Designing an antibody against a DUF4404 family protein

The target is a DUF4404 family protein from Actinomadura geliboluensis.

Target sequence: MVENFNFHGQTTFINRPVDTVIQDFQNTHSALAGQEHLAELLRLVLSSADLPDEDKEEAANVIQGVAVDLDRAEPDQAAAKTKLEMLRTGLAQAADIAGPASTILASILGALGA

Starting antibody Fv, numbered sequentially along each chain: VH: QVQLQQSGADLVRPGASVKLSCTASGFTFTFGFMHWVKQRPEQGLEWIGRIDIFDGDTKYAPKFQDKATLTADTSSNTAYLQLSSLTSEDTAVYYCGRGSRIRSWGQGTTLTVSS VL: DIVMTQSQKLMSTSVGDRVSITCKASQIVSNRVAWYQQKPGQSPKPLIYLASNRNTGVPDRFTGSGSGTDFTLTINNVQSDDLADYFCLQLYSEPYTFGAGTKLELK

Predicted complex (target, then binder):
């Protein structure tokens, strides 16, 4: 069910300073192992010159969804992997971040046994 | 900026079906939802449903469950709204809208159902 | 379905005024409310998302406020270009639902 993307979106991503958004993300998921990789990916997305604002917002929502899936008492790795594959496909289109994003995503997917 | 280009105005007879299109540019078609909205002067704006571009999953407002069918073709960056068993109540302007906040809107397609 | 009520269908104003357009949800919708402006023959234009955040390019004389069930769009220093219909939308629970609209016109 894709409704979950909307529930953690009490905070906007686009009209806020990137450093503030990243700090809020890290505070929210401070106990999640590996959240620093998701935070790094979120920073790449929000700082991209090649992604339009709407694509940044959608990608950021997917990144937050991965964190929520993995930060559950019983982590939903299947849902997280699906979202990570969405990011891999979509972010390959953003030339300025495609390389670094691919590296981060491979690291996260590897840690999940993909 | 995302741009959504909708198909042109259509005039159809009652009982027919029609397929309206919405073509996206300026983003990858792999993220998020495409929404469809109906507007009539006296009824205002009504959310028809949305399709998840990634996996094709759909959700419809109950009123449109048996009226509307949403599909998408990622190779052409196009989403479709099919309306069946048309009646005069289906005469309206139909909009597509992109994203979780429905930030980007197409220009609208006027559908006229007339006997 | 969640009903979004805009109690004023028509508001008359003058250039330079401050107007407030209200929207009330039939149940709690958190901050998941958007506001749109629509002029005749045009598609809705996004103004506010998540109750209080302006979309890119929206003048700062437009402000949104509220959470839970009661939401307000405030237009300060109304310009002639602001004369339009204004709709709220809840994005909390499907089916998503719009208010019936408030038309802003000159007195």

All structures and binding outcomes here are computed, not measured.

Does pairing heavy T30I with light R32S sacrifice predicted binding strength? Heavy T30 grazes the target's M86 and G90, while light R32 packs against target F7 and hydrogen-bonds to its backbone.

No, predicted strength improves, and this design becomes the running best. Heavy I30 makes no lasting contact and light S32 only brushes target Q10. The gain may be indirect, since heavy F31 now reaches target V62 and light L50 reaches target Q10.

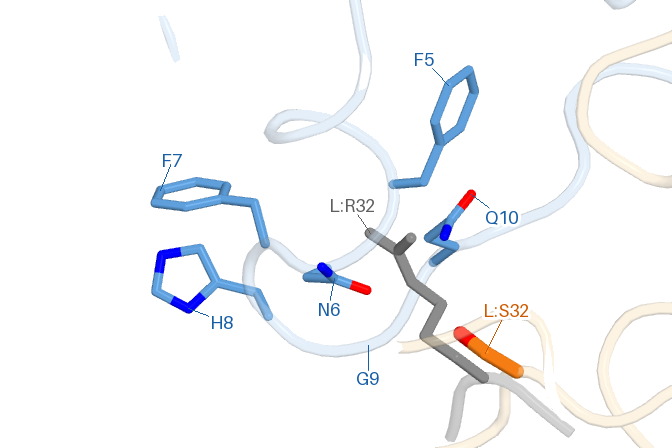
Light R32S near target F7 and Q10, with the old side chain gray, the new one orange and target residues blue. Dashes in these pictures mark polar contacts in a single prediction; the text counts only contacts that most of the models share.

What is the expected outcome of heavy F31L with heavy S100K? Heavy F31, in CDR-H1, lies against the target's helical E58, A59, V62, M86 and L87. Heavy S100, in CDR-H3, hydrogen-bonds to target E58 and N61.

Binding is likely much impaired, and no reliable pose emerges. Leucine may underfill the greasy patch, or lysine may be too long for serine's place.

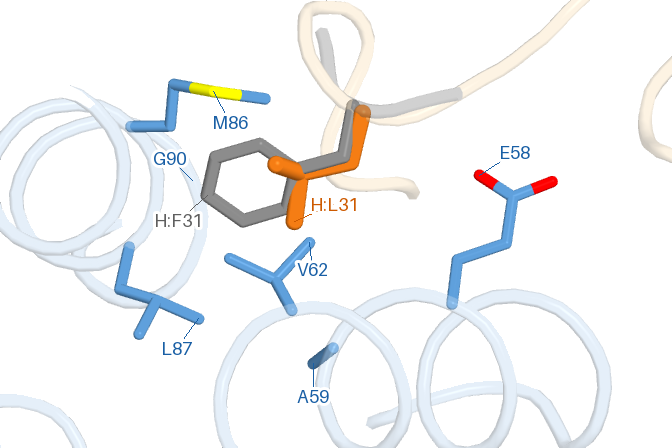
Heavy F31L beside target A59, M86 and L87.

Do heavy F31M and heavy S104H make the antibody stick better in the model? They replace that same ring and a serine hydrogen-bonded to target E54.

No, predicted binding worsens. Heavy M31 touches the same residues and heavy H104 still bonds to target E54, but the pose shifts. Flexible methionine may brace the patch less well than a ring, or histidine may crowd its site.

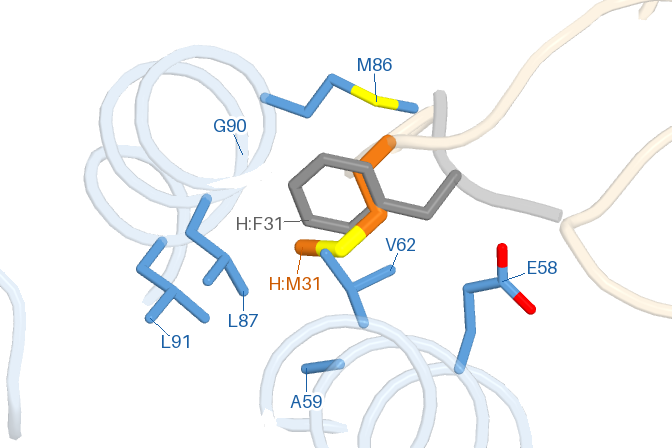
Heavy F31M among target A59, M86, L87 and L91.

How does predicted affinity change with heavy F31N, light Y49E and light Y92S? Besides the heavy-chain ring, these replace framework light Y49, which packs and hydrogen-bonds with target T12, and light Y92, which grazes target N6.

It falls sharply, leaving no dependable pose. Polar asparagine probably suits the hydrophobic patch poorly, and glutamate adds charge against an already acidic target.

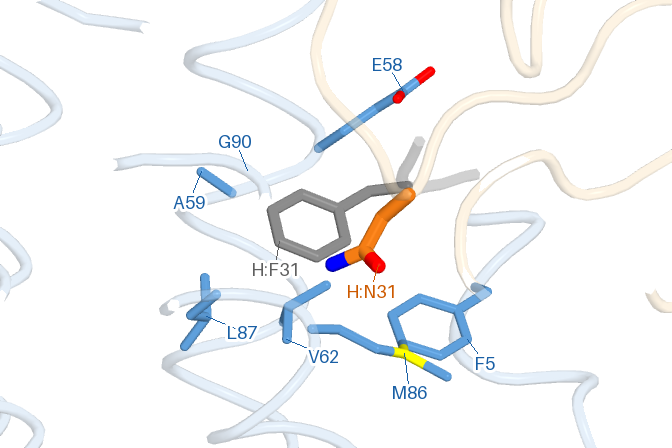
Heavy F31N near target V62, M86 and L87.

Do heavy R103Y and light Y49H cost predicted strength? Heavy R103 rests on target E54 and forms a salt bridge with target E57, while light Y49 holds target T12.

No, predicted strength is roughly preserved, and the running best stands. Heavy Y103 packs on target E54 and E58 and hydrogen-bonds to the latter, perhaps offsetting the lost salt bridge. Light H49 only skims target T12.

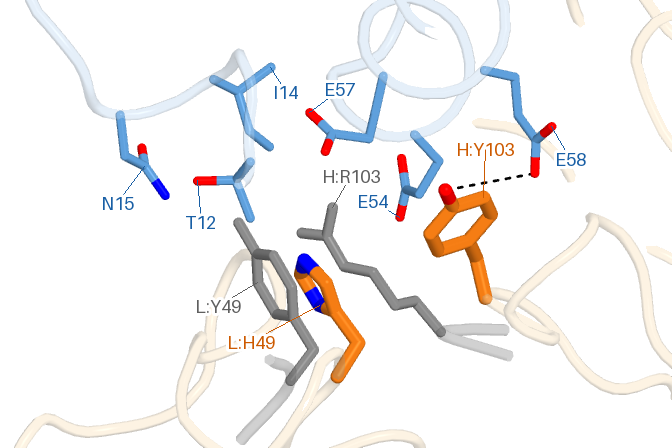
Heavy R103Y and light Y49H with target T12, E54, E57 and E58.

How are light N31F and light Y49T expected to compare with the running best? Light N31 hydrogen-bonds to the backbone of target Q10, and light Y49 to target T12.

Binding is likely comparable, and neither edit is kept. Light F31 hardly reaches target Q10 and light T49 has no stable partner, suggesting that both hydrogen bonds are dispensable.

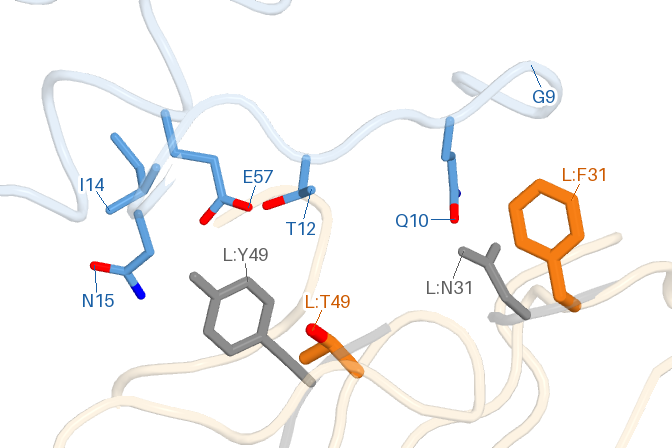
Light Y49T and light N31F near target Q10 and T12.

Would heavy T28R, light N31K and light L91V tighten predicted binding? Heavy T28 brushes target Q93, light N31 bonds to target Q10, and light L91 has no regular contact.

No, predicted binding is far worse, with no trustworthy pose to explain why. Two long cationic side chains may fit badly even on an acidic target.

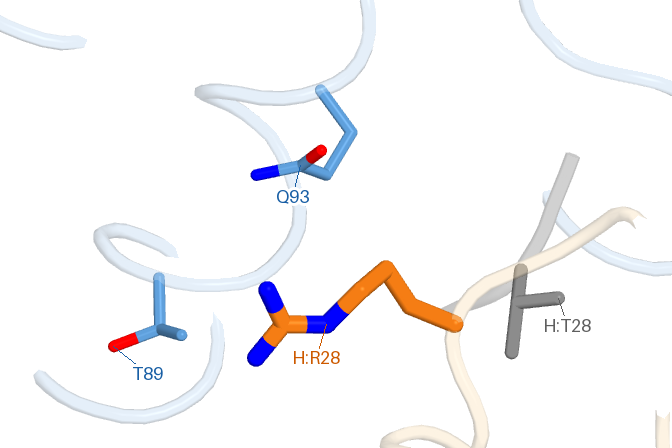
Heavy T28R near target T89 and Q93.

What happens to predicted affinity with heavy R50L and light Y49K? Heavy R50 has no persistent target contact, whereas light Y49 sits on target T12.

It drops steeply, and the model cannot place the antibody with confidence. Light position 49 appears to tolerate histidine and threonine, so lysine's charge or lost loop support from heavy R50 may be responsible.

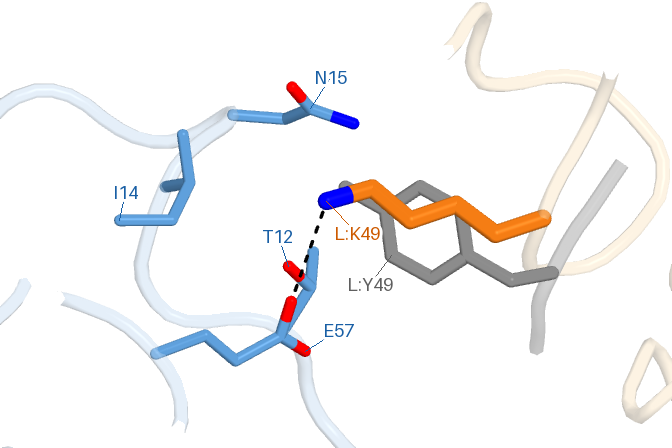
Light Y49K near target T12, N15 and E57.

Is predicted strength sacrificed by heavy T28I with light S32Y? The old residues only graze the target, at Q93 and Q10 respectively.

No, it improves greatly, giving a new running best. Heavy I28 packs against target D55, G90 and Q93, and its backbone bonds to that aspartate. Light Y32 packs against target N4 and N6 and bonds to their backbones. Both larger side chains plausibly fill unused space, though their contributions cannot be separated.

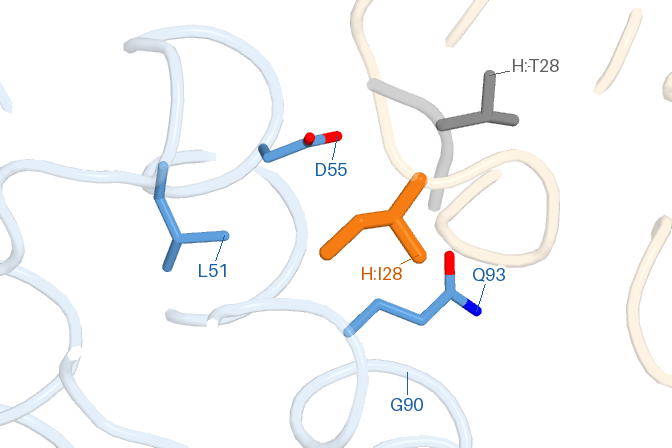
Heavy T28I beside target D55, G90 and Q93.

What outcome is expected from heavy I30V, heavy D52E and light Y96D? Heavy I30 now rests on target T89 and G90, heavy D52 skims target M86, and light Y96 skims target N4.

Binding is likely improved, and all three edits join the running best. The new residues touch little themselves. However, heavy F33, F54 and S100 gain packing on target N6, T82 and F7 respectively, so the benefit may come from neighbors settling.

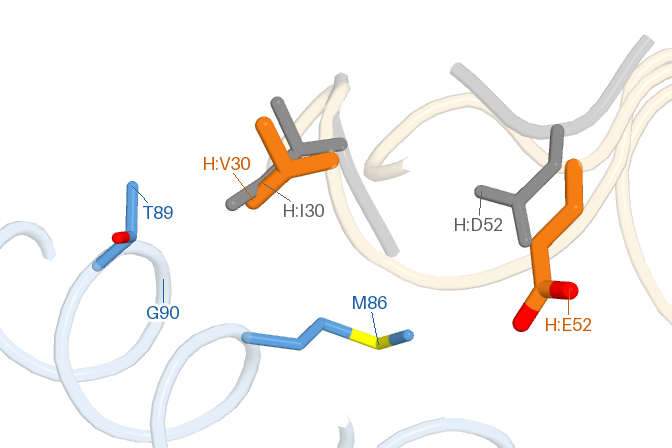
Heavy I30V and heavy D52E near target M86, T89 and G90.

Does the modelled antibody hold on better with heavy I28T and heavy V30A? Heavy I28 covers target D55, G90 and Q93, while heavy V30 lightly touches target M86, T89 and G90.

No, predicted binding is much worse. Heavy T28 loses the backbone bond and most of the packing, and heavy A30 brushes only target T89. This supports a need for hydrophobic bulk along CDR-H1.

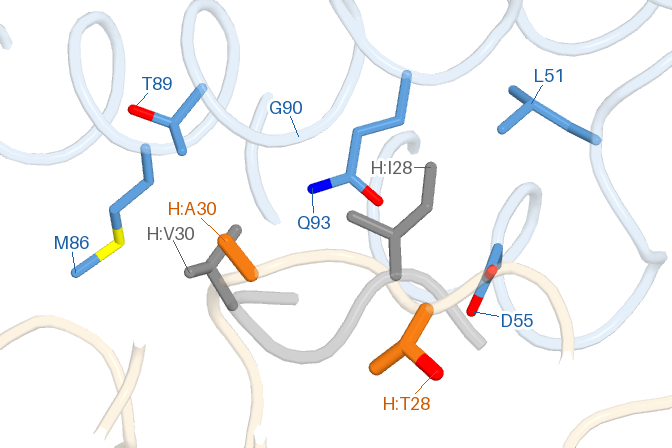
Heavy I28T and heavy V30A with target D55, T89, G90 and Q93.

Where does predicted affinity go with heavy F33M and heavy G99D? Heavy F33 packs against target N6, and heavy G99 just reaches target E58.

It falls a long way, and the pose moves. Heavy M33 only grazes target H8, while heavy D99 lies close to target E54 and E58, where like charges probably repel.

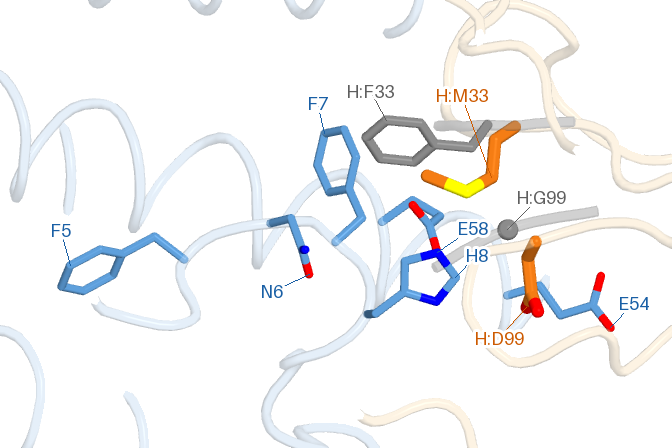
Heavy G99D and heavy F33M near target N6, H8, E54 and E58.

Do heavy G32D, R101S and R103G give up predicted strength? Heavy G32 brushes target E58. Heavy R101 packs on target F7 and E57 and bonds to the backbone of target T11, while heavy R103 pairs with target E57.

Yes, predicted strength drops heavily, and no convincing pose remains. Removing two arginines and adding an aspartate probably spoils the charge match with the acidic helix.

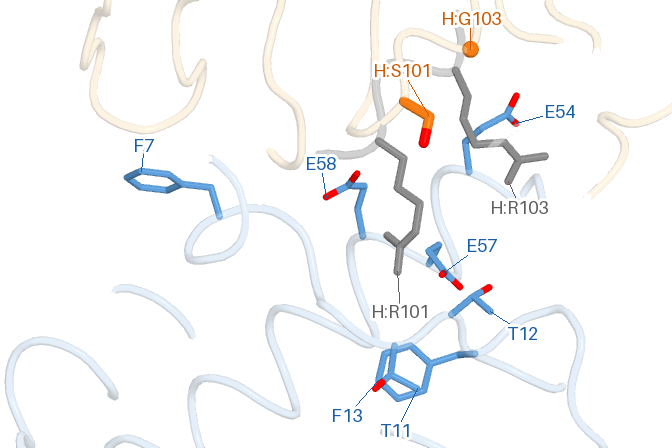
Heavy R101S and heavy R103G near target F7, T11, E54 and E57.

How should heavy F31V with heavy R101S fare? Heavy F31 now spans target D55, A59, M86, L87, G90 and L91, and heavy R101 bridges the target's loop and helix.

Binding is likely impaired. Heavy V31 packs only on target E58 and M86, and heavy S101 scarcely reaches target E57. Both seem too short to replace the lost contacts.

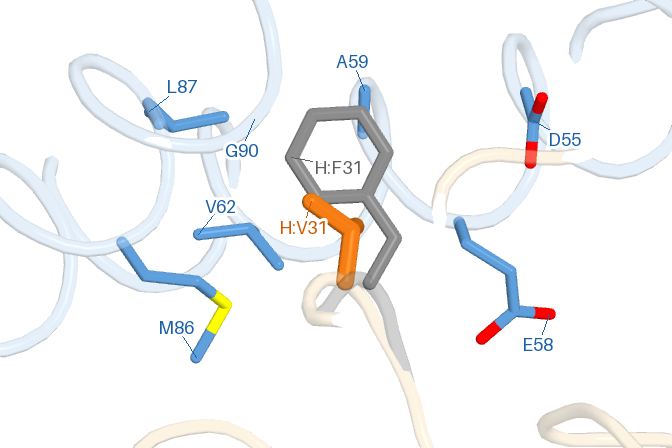
Heavy F31V facing target E58, M86 and L87.

Do heavy F27I and heavy I28L improve the predicted grip? Heavy F27 grazes target D55, and heavy I28 packs on target D55, G90 and Q93.

No, predicted binding worsens. Heavy I27 still grazes target D55. Heavy L28 keeps the backbone bond but trades target G90 for L51, and heavy F31 loses target D55. Side-chain shape may therefore matter as well as hydrophobicity.

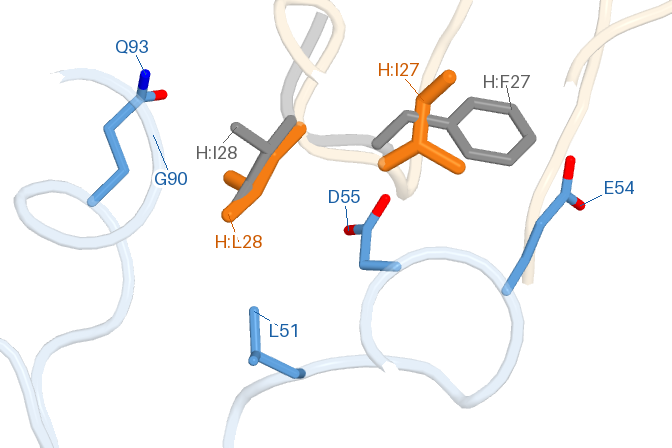
Heavy I28L and heavy F27I near target L51, D55 and G90.

How does predicted affinity respond to heavy E52D and light Y32W? Heavy E52 skims target M86, while light Y32 now packs against target N4, F7 and T11.

It holds steady, and the running best stays. Heavy D52 still skims target M86, and light W32 retains target F7 and T11, suggesting that either aromatic can cover this loop.

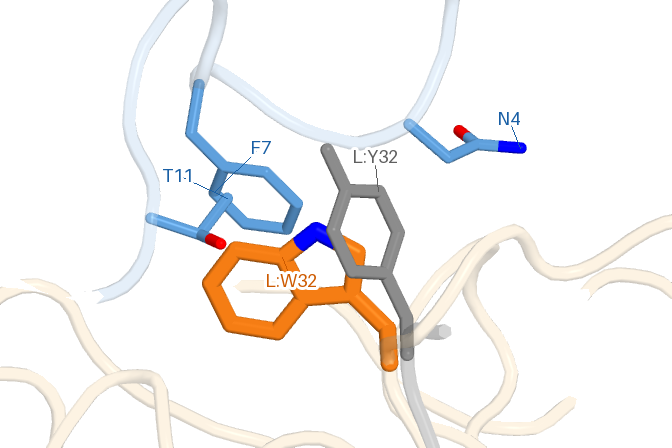
Light Y32W with target N4, F7 and T11.

Is predicted strength lost with heavy S100D and light L50F? Heavy S100 packs on target F7 and hydrogen-bonds to target E58, while light L50 rests on target T11.

Yes, the predicted loss is large. Heavy D100 keeps the backbone bond and gains one to target N61, but brings a negative charge beside target E58. Light F50 packs on target Q10 instead, and heavy R101 loses target T11 and E57. Repulsion is a plausible cause, though the larger ring could contribute.

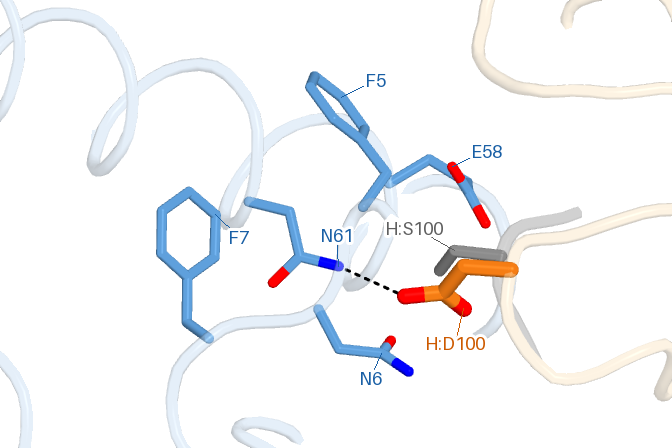
Heavy S100D beside target F7, E58 and N61.

The best design overall carries heavy T28I, T30V and D52E with light R32Y and Y96D. It has a confident modelled interface and is predicted to bind far better than the start.

Final sequence: VH: QVQLQQSGADLVRPGASVKLSCTASGFIFVFGFMHWVKQRPEQGLEWIGRIEIFDGDTKYAPKFQDKATLTADTSSNTAYLQLSSLTSEDTAVYYCGRGSRIRSWGQGTTLTVSS VL: DIVMTQSQKLMSTSVGDRVSITCKASQIVSNYVAWYQQKPGQSPKPLIYLASNRNTGVPDRFTGSGSGTDFTLTINNVQSDDLADYFCLQLYSEPDTFGAGTKLELK

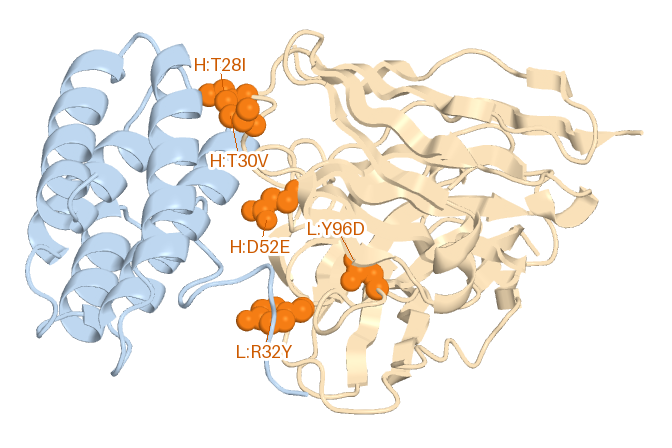
The final complex, with the target pale blue, the antibody pale orange and side chains that differ from the start as orange spheres.

What does this target want from a binder? The predictions favor hydrophobic bulk against its helices: isoleucine at heavy 28 over target D55, G90 and Q93, and phenylalanine at heavy 31 over target A59, M86, L87 and L91. Every design replacing that ring fares worse, though always alongside other edits. Heavy F54 extends the packing to target T82, E85 and M86.

Along the target's acidic E54, D55, E57 and E58, the predictions favor arginines at heavy 98, 101 and 103, with tyrosine apparently tolerated at 103, and small hydrogen-bonding serines at heavy 100 and 104. The target's N-terminal loop suits an aromatic at light 32. The predictions argue against acids at heavy 32, 99 and 100, charged residues at light 49, and shrinking the CDR-H1 side chains that pack against the helices.